The binder covers a patch of an N-acetyltransferase domain-containing protein that is made mostly of loops, with a few strand residues and the end of a helix. The surface offers acidic side chains, exposed backbone and some small hydrophobic footholds. Every structure and binding effect described here is computed, not measured.

The target sequence is: MTLEWRPMRPDDIEAVTAVARLSFPNHFEDRACFENRLALYPRGCFVLADGDGSARGYLIAYPWKTDSAPPLNTVVEGLPAEATLIYLHDLALHPEARGGGVTGAIVERLAAQAVEDDWPAIALVAVNDAVGFWSRHGFVEQPAEAMAAKLASYGPDARYMLRAL

The starting binder, a 71-residue helical miniprotein, is: MSDRERRRERNERALDELIRALERAQASGGDAEDIEAILRRHAVMFGLLLRSAERISPELRELVRRGLREQ

Predicted complex (target, then binder):
Amino acid sequence: MTLEWRPMRPDDIEAVTAVARLSFPNHFEDRACFENRLALYPRGCFVLADGDGSARGYLIAYPWKTDSAPPLNTVVEGLPAEATLIYLHDLALHPEARGGGVTGAIVERLAAQAVEDDWPAIALVAVNDAVGFWSRHGFVEQPAEAMAAKLASYGPDARYMLRAL
Amino acid sequence: MSDRERRRERNERALDELIRALERAQASGGDAEDIEAILRRHAVMFGLLLRSAERISPELRELVRRGLREQ
Repeated sequence: MTLEWRPMRPDDIEAVTAVARLSFPNHFEDRACFENRLALYPRGCFVLADGDGSARGYLIAYPWKTDSAPPLNTVVEGLPAEATLIYLHDLALHPEARGGGVTGAIVERLAAQAVEDDWPAIALVAVNDAVGFWSRHGFVEQPAEAMAAKLASYGPDARYMLRAL
Repeated sequence: MSDRERRRERNERALDELIRALERAQASGGDAEDIEAILRRHAVMFGLLLRSAERISPELRELVRRGLREQ
């Protein structure tokens, strides 16, 4: 069995939601949210799978504004017309799929794609124990006073981070 | 005009604004700390600046390099 990243498809959504429930039990998001992001920006949606097999990990990213994130568990009506960067919303792996550098690989693949598409940066919200991982991938913590309430919804240790491309 | 073309134009304008801010700081005798503050305020454009280093003077490139070390 060889797990590789591939574009997400609509029939991956059930497995994606299962991985998400396992990885983010305190930040539940309905299936509709995943369907919404895939429909709006398929280029930023990936799954880790053995060929056409069930998804064992996923990444969801899409164009968004600086110093902003959509509310959790929310279907958005459209991407911002004046999006400035790629927002990395989710990256999660089933525990049995971890290792072998797969997380770093998709982060670098997303970054290369963003450069090809003329996006100047990627942003994300990290919890405290993930700040080290994201820092090793070129993300730098940013002051984000405009996002204070949003960051609090993730927990007291949530940080807004940005990687300039 | 396509969305990608509009994005490239916005990026060019934003990069120009960053370069002008750096040039003003240099002309006013700004130090590495002043440069760091400007770079922090324009963090989204930082990669574009690094890839466009030929668009700023060698003296300004060195000042930017010092400001990056202060981050």

The binder's first helix handles most of the polar contacts. Its Arg4 and Arg8 form salt bridges with target Asp118, while Arg4, Arg7, Arg10 and Asn11 hydrogen-bond to the target backbone at Glu116, Asp117, Ala83 and Asp118, respectively. On the second helix, Val44, Met45 and Leu48 gather around target Pro120, Phe46 rests against target Ala164, and Arg51 bonds to the backbone of target Leu165. Each step makes replacements in the parent, meaning the best binder so far, and is judged against it.

## Step 1: position 43

With glycine in place of Ala43, the binder is predicted to fall far short of the parent. The alanine, on the second helix, only grazes target Gln142, Leu162 and Ala164, yet without it the binder has no reliable placement. Such light contacts hardly explain the loss, though glycine's flexibility may loosen the helix. Alanine stays.

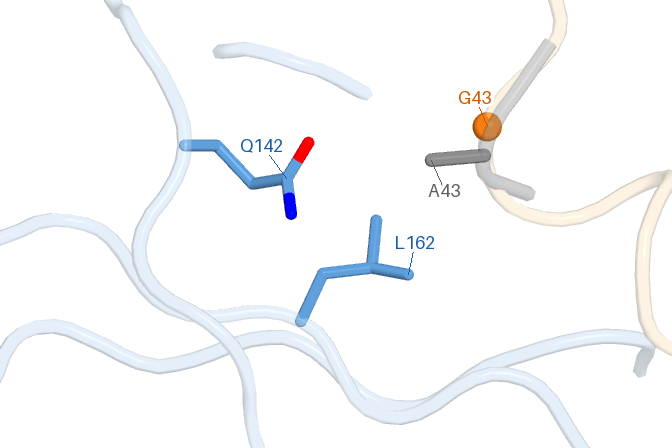
Glycine in place of binder Ala43, overlaid on the parent's pose near target Gln142 and Leu162, with the old side chain in gray, the new residue in orange and the target in blue. Only one of the repeated predictions is pictured each time, with dashes for its possible hydrogen bonds; the description keeps to bonds found in a majority of the models.

## Step 2: positions 43, 44, 48 and 51

Putting proline in place of Ala43, leucine in place of Val44, tyrosine in place of Leu48 and asparagine in place of Arg51 is worth a look, because it severely impairs predicted binding. These second-helix residues carry packing against target Thr66 and Pro120 and the bond to Leu165, and the variant yields no convincing complex. The damage cannot be assigned to any one replacement, and none is kept.

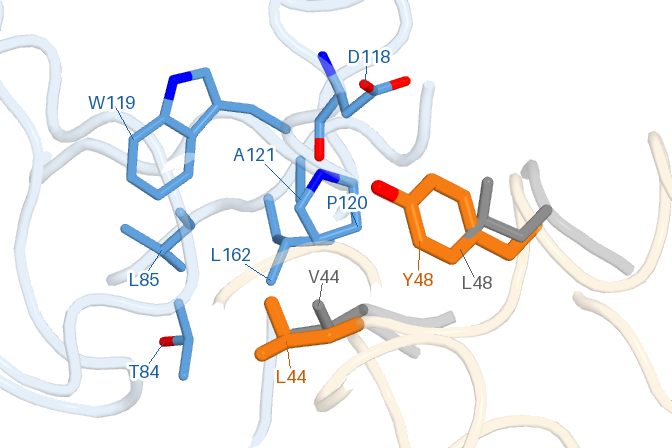
Leucine in place of binder Val44 and tyrosine in place of Leu48, near target Trp119, Pro120 and Ala121.

## Step 3: valine at 51

Taken on its own, valine in place of Arg51 appears to disfavor binding strongly in the prediction. Arginine reaches the backbone of target Leu165, whereas valine is short and has no side-chain hydrogen-bond donor. Losing that link may be why the binder's position becomes uncertain. The parent stands.

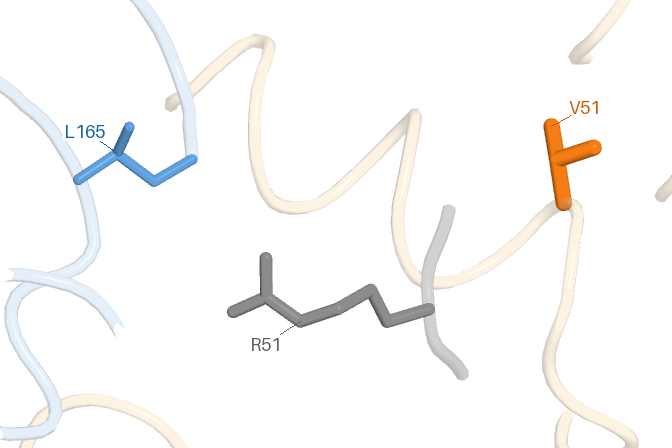
Valine in place of binder Arg51, overlaid on the parent's pose beside target Leu165.

## Step 4: glutamate at 51

With glutamate in place of Arg51, the binder is expected to underperform the parent badly, and it has no well-defined pose. Glutamate is polar, but it accepts hydrogen bonds where arginine donates them. Polarity alone seems insufficient for the backbone of target Leu165, and arginine is retained.

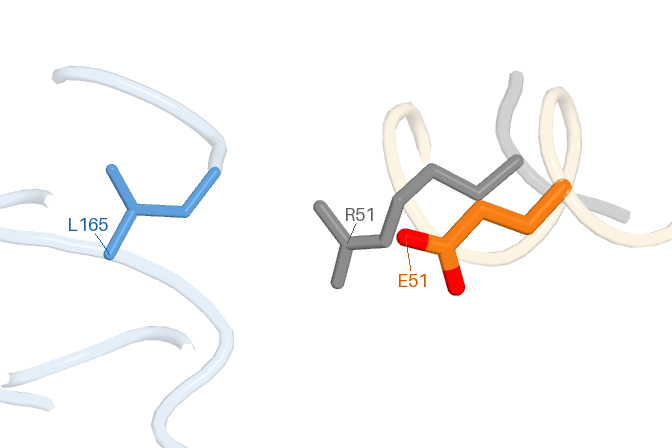
Glutamate in place of binder Arg51, overlaid on the parent's pose beside target Leu165.

## Step 5: glycine at 51

Glycine in place of Arg51 deserves attention, because it sharply weakens predicted binding. Again no dependable complex emerges, and the parent is unchanged. Glycine has no side chain to clash with anything, so the simplest reading of all three replacements is that the binder misses arginine's bond to target Leu165.

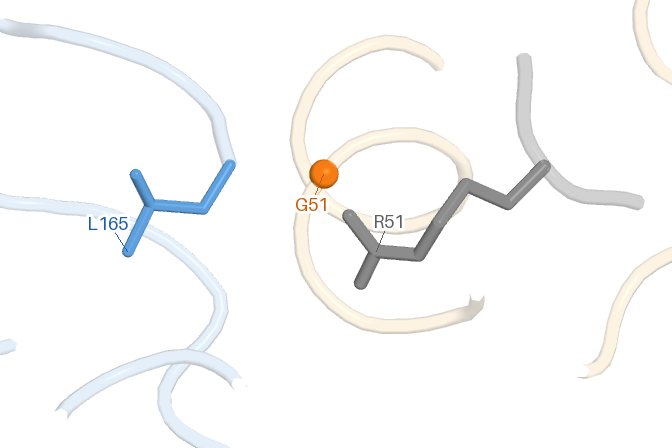
Glycine in place of binder Arg51, overlaid on the parent's pose beside target Leu165.

## Step 6: position 10

By itself, proline in place of Arg10 appears highly unfavorable for modelled binding. The arginine ties the first helix to the backbone of target Ala83, and the variant cannot be placed with confidence. Proline cannot supply that bond and probably distorts the helix as well. It is set aside.

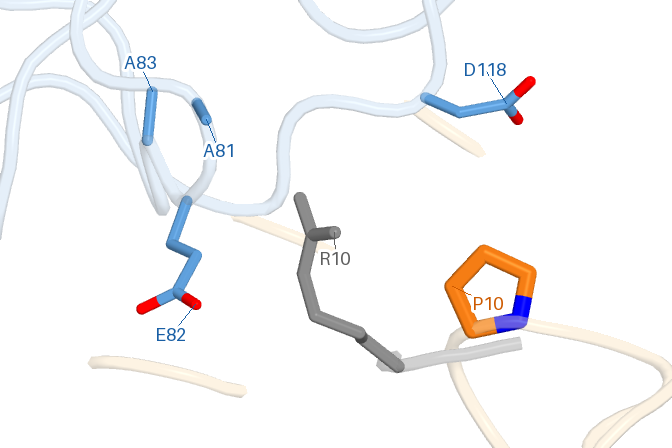
Proline in place of binder Arg10, overlaid on the parent's pose near target Ala81, Glu82 and Ala83.

## Step 7: glutamate at 7

With glutamate in place of Arg7, predicted binding drops far below the parent's. The arginine bonds to the backbone of target Asp117 and lies against Trp119, while the variant has no trustworthy pose. A negative charge is plausibly repelled by the target's acidic run of Glu116, Asp117 and Asp118. The parent holds.

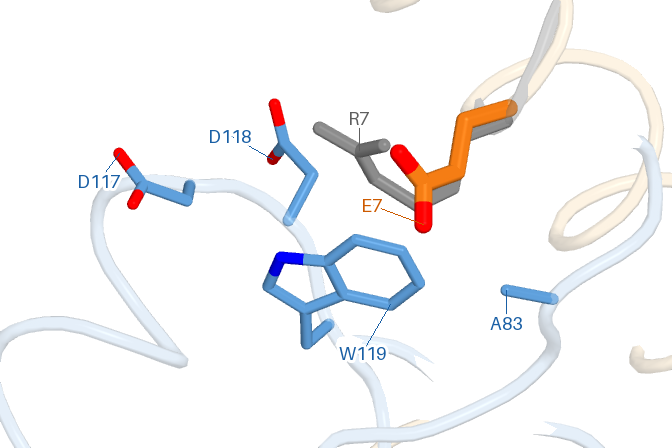
Glutamate in place of binder Arg7, overlaid on the parent's pose near target Asp117, Asp118 and Trp119.

## Step 8: positions 43 and 51

Leucine in place of Ala43 with phenylalanine in place of Arg51 merits a look, because the pair greatly impairs computed binding. No clear bound arrangement remains. Leucine may crowd target Gln142 and Leu162, but phenylalanine's inability to make the bond to Leu165 could be enough to account for the result. Both are dropped.

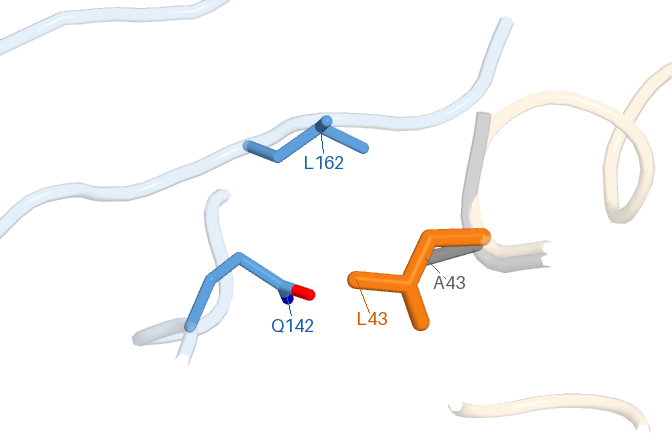
Leucine in place of binder Ala43, overlaid on the parent's pose near target Gln142 and Leu162.

## Step 9: position 32

Taken on its own, valine in place of Ala32 appears to favor predicted binding. This position lies early in the second helix, and neither residue makes lasting contact with the target. Elsewhere, binder Met45 and Leu48 actually lose their packing against target Pro120, so the contacts do not explain the gain. The Val32 variant becomes the parent.

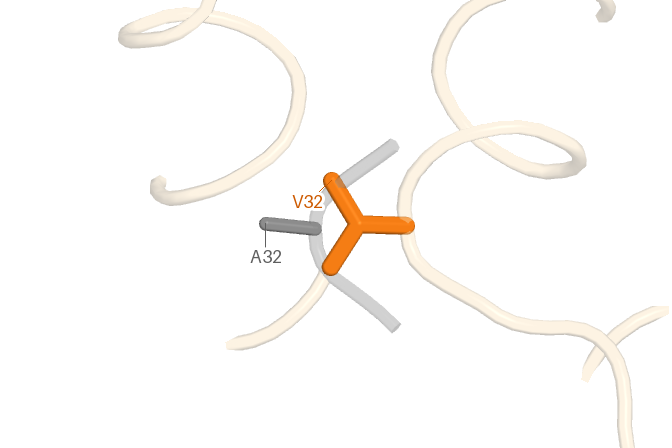
Valine in place of binder Ala32, with no target residue close enough to draw.

## Step 10: positions 10, 11, 43 and 45

With alanine in place of Arg10, arginine in place of Asn11, proline in place of Ala43 and tyrosine in place of Met45, the binder is predicted to do much worse than the parent. Of the four original residues, only Asn11 has a firm contact in this parent, its bond to the backbone of target Asp118. The others merely brush the surface. With both interface helices altered and no credible pose to inspect, the cause stays open, and the set is discarded.

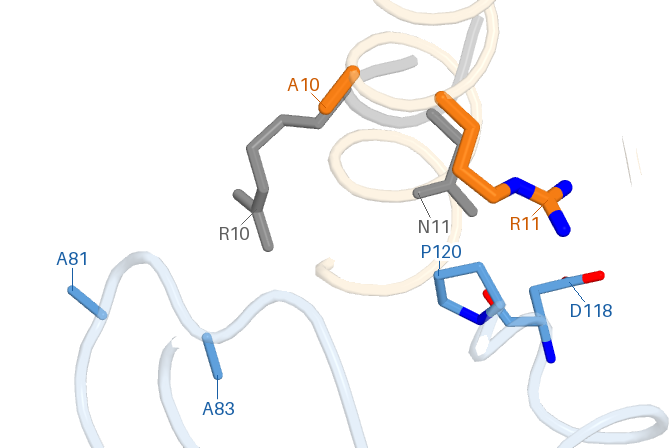
Alanine in place of binder Arg10 and arginine in place of Asn11, near target Ala81, Ala83, Asp118 and Pro120.

## Step 11: positions 28 and 44

Alanine in place of Ser28 with isoleucine in place of Val44 is worth examining, because the pair improves predicted binding. Valine sits against target Thr66 and Pro120, whereas isoleucine, similarly branched but one carbon larger, meets Ala121. Position 28 has no persistent target contact either way, though alanine may stabilize the end of the first helix. Either replacement could be responsible, and both pass into the new parent.

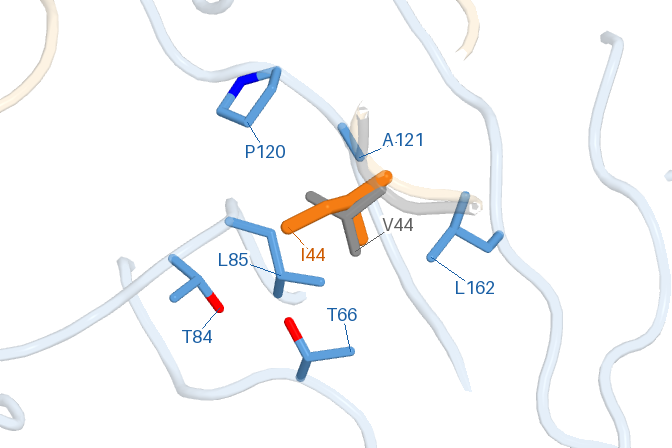
Isoleucine in place of binder Val44, near target Thr66, Pro120 and Ala121.

## Step 12: positions 7, 8, 44 and 46

Taken together, tryptophan in place of Arg7, tyrosine in place of Arg8, leucine in place of Ile44 and methionine in place of Phe46 appear to disfavor modelled binding heavily. The aromatics remove two positive charges facing target Asp117 and Asp118, including a salt bridge. The other two reshape the side chains that meet target Ala121 and Ala164. The binder's placement is too uncertain to separate these effects, and the parent stays.

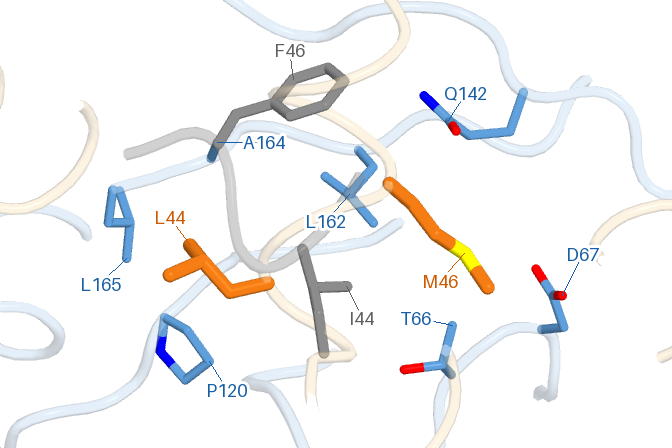
Leucine in place of binder Ile44 and methionine in place of Phe46, near target Thr66, Pro120 and Ala164.

## Step 13: leucine at 7

With leucine in place of Arg7, the binder trails the parent by a wide margin in the prediction and lacks a reliable pose. Leucine could offer a hydrophobic surface to target Trp119, but it cannot reproduce the hydrogen bond to Asp117. In this parent, at least, that seems a costly trade, and it is not adopted.

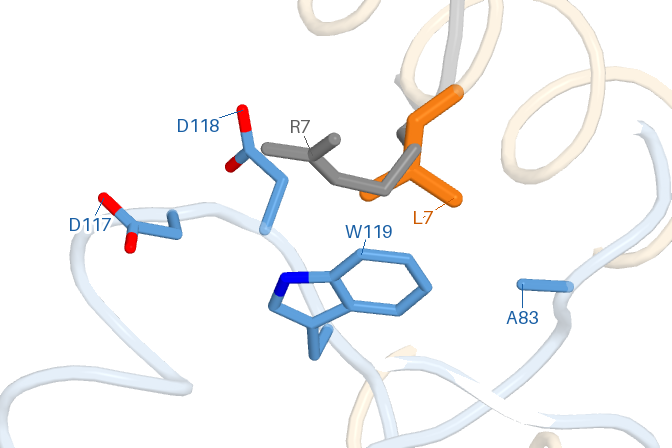
Leucine in place of binder Arg7, near target Ala83, Asp117, Asp118 and Trp119.

## Step 14: position 44

Histidine in place of Ile44 is instructive, because it drastically reduces expected binding. Isoleucine makes a nonpolar contact with target Ala121, and the variant finds no convincing seat. A flat, polar ring probably suits this spot poorly compared with a compact, branched hydrocarbon. Isoleucine remains.

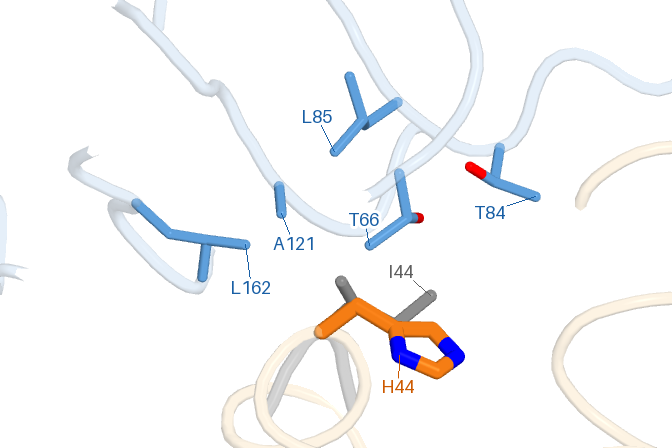
Histidine in place of binder Ile44, overlaid on the parent's pose near target Thr66, Leu85 and Ala121.

## Step 15: positions 11, 46, 53 and 62

As a group, arginine in place of Asn11, isoleucine in place of Phe46, proline in place of Ala53 and aspartate in place of Glu62 appear to disfavor computed binding. Arg11 keeps the backbone bond to target Asp118 and adds packing and a salt bridge there. However, binder Arg4 loses its packing against that aspartate, and Ile46 only skims target Ala164. Positions 53 and 62 stay off the interface, although proline may disturb the second helix. Richer contacts at one position do not carry the set, and the parent is kept.

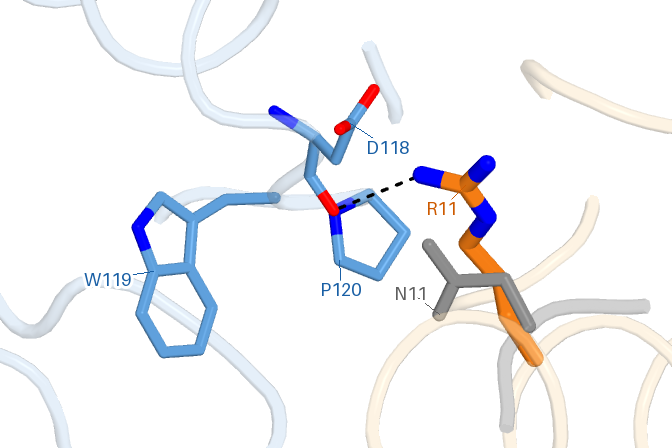
Arginine in place of binder Asn11, near target Asp118, Trp119 and Pro120.

## Step 16: positions 7, 8, 47 and 51

With histidine in place of Arg7, asparagine in place of Arg8, isoleucine in place of Gly47 and tryptophan in place of Arg51, the binder is predicted to underperform the parent severely. It gives up the arginines that engage target Asp117, Asp118 and Leu165, and adds bulk where glycine lies close to Ala164 and Leu165. Any of these might explain the absence of a well-defined complex. None goes forward.

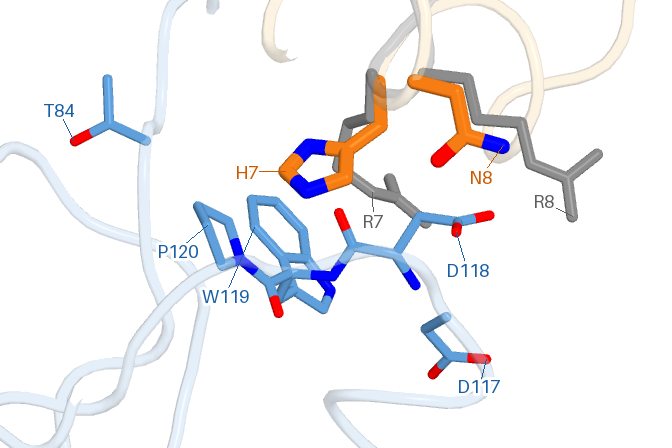
Histidine in place of binder Arg7 and asparagine in place of Arg8, overlaid on the parent's pose near target Asp117, Asp118 and Trp119.

## Step 17: positions 43, 48, 61 and 65

Combining proline in place of Ala43, tyrosine in place of Leu48, leucine in place of Arg61 and alanine in place of Arg65 is worth a look, because it impairs predicted binding. Pro43 keeps alanine's glancing contacts. Tyr48 settles against target Pro120 where leucine only grazed Leu165, and binder Arg7 gains packing against target Asp118. The contacts therefore do not account for the decline. Helix strain from proline, or the loss of two third-helix charges away from the interface, may contribute. The parent stands.

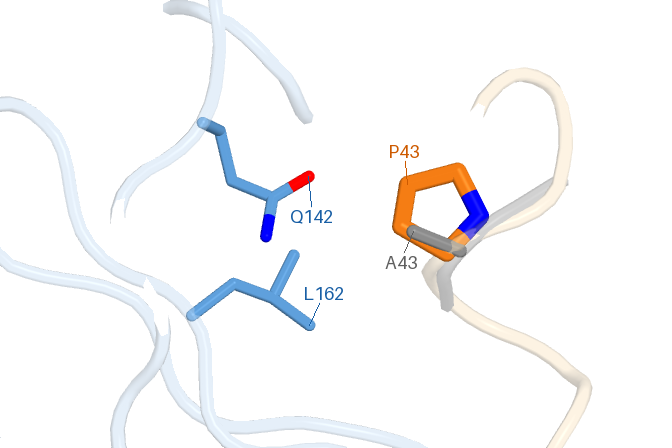
Proline in place of binder Ala43, near target Gln142 and Leu162.

## Step 18: positions 7, 36, 44 and 46

Taken together, leucine in place of Arg7, alanine in place of Glu36, valine in place of Ile44 and valine in place of Phe46 appear to favor predicted binding. Leu7 gives up the bond to target Asp117 but lies against Asp118 and Trp119. Val44 returns to target Thr66 and Pro120, Val46 scarcely reaches Ala164, and position 36 remains without a steady contact.

Meanwhile, binder Arg10 gains a backbone bond to target Ala81 and packing against Glu82, and binder Met45 recovers its contact with target Pro120. Leucine alone fares very badly in step 13, so its companions may let the helices seat differently, though no single replacement can take the credit. All four are kept.

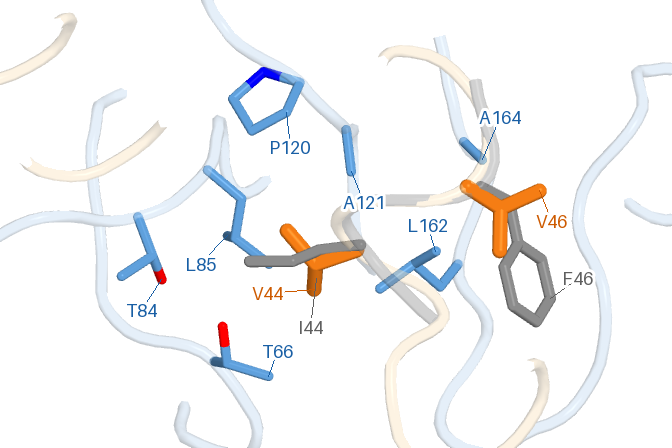
Valine in place of each of binder Ile44 and Phe46, near target Thr66, Pro120, Ala121 and Ala164.

## What the target asks of a binder

The best design overall comes from step 18: MSDRERLRERNERALDELIRALERAQAAGGDVEDIAAILRRHAVMVGLLLRSAERISPELRELVRRGLREQ

It differs from the start by Leu7, Ala28, Val32, Ala36 and Val46, and it is predicted to bind far better, with a confidently modelled interface.

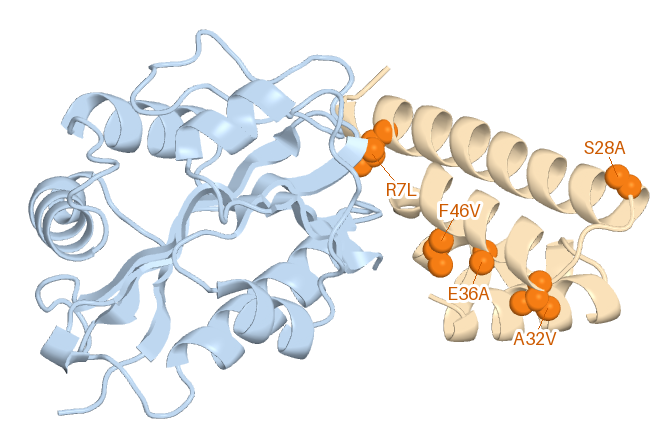
The whole final complex, with the target in pale blue, the binder in pale orange and the side chains that differ from the start as orange spheres.

On the binder's first helix, the predictions favor positive charge and hydrogen-bond donors. Arg4 and Arg8 pair with target Asp118, and the target backbone receives bonds from Arg4 at Glu116, Arg10 at Ala81 and Ala83, and Asn11 at Asp118. Position 7 depends on context: arginine serves in several parents, while leucine is favored only alongside other replacements.

On the second helix, they favor alanine at 43, valine or isoleucine at 44 near target Pro120 and Ala121, and arginine at 51 to reach the backbone of target Leu165. Met45 adds hydrophobic packing, and position 46 need not be aromatic in the final setting. Residues outside the interface can matter too, as Val32 shows.

The predictions argue against glutamate at 7 beside the target's acidic stretch, proline at 10, glycine at 43, histidine at 44 and giving up Arg51. Each of these, even as a single replacement, carries a large expected cost in binding.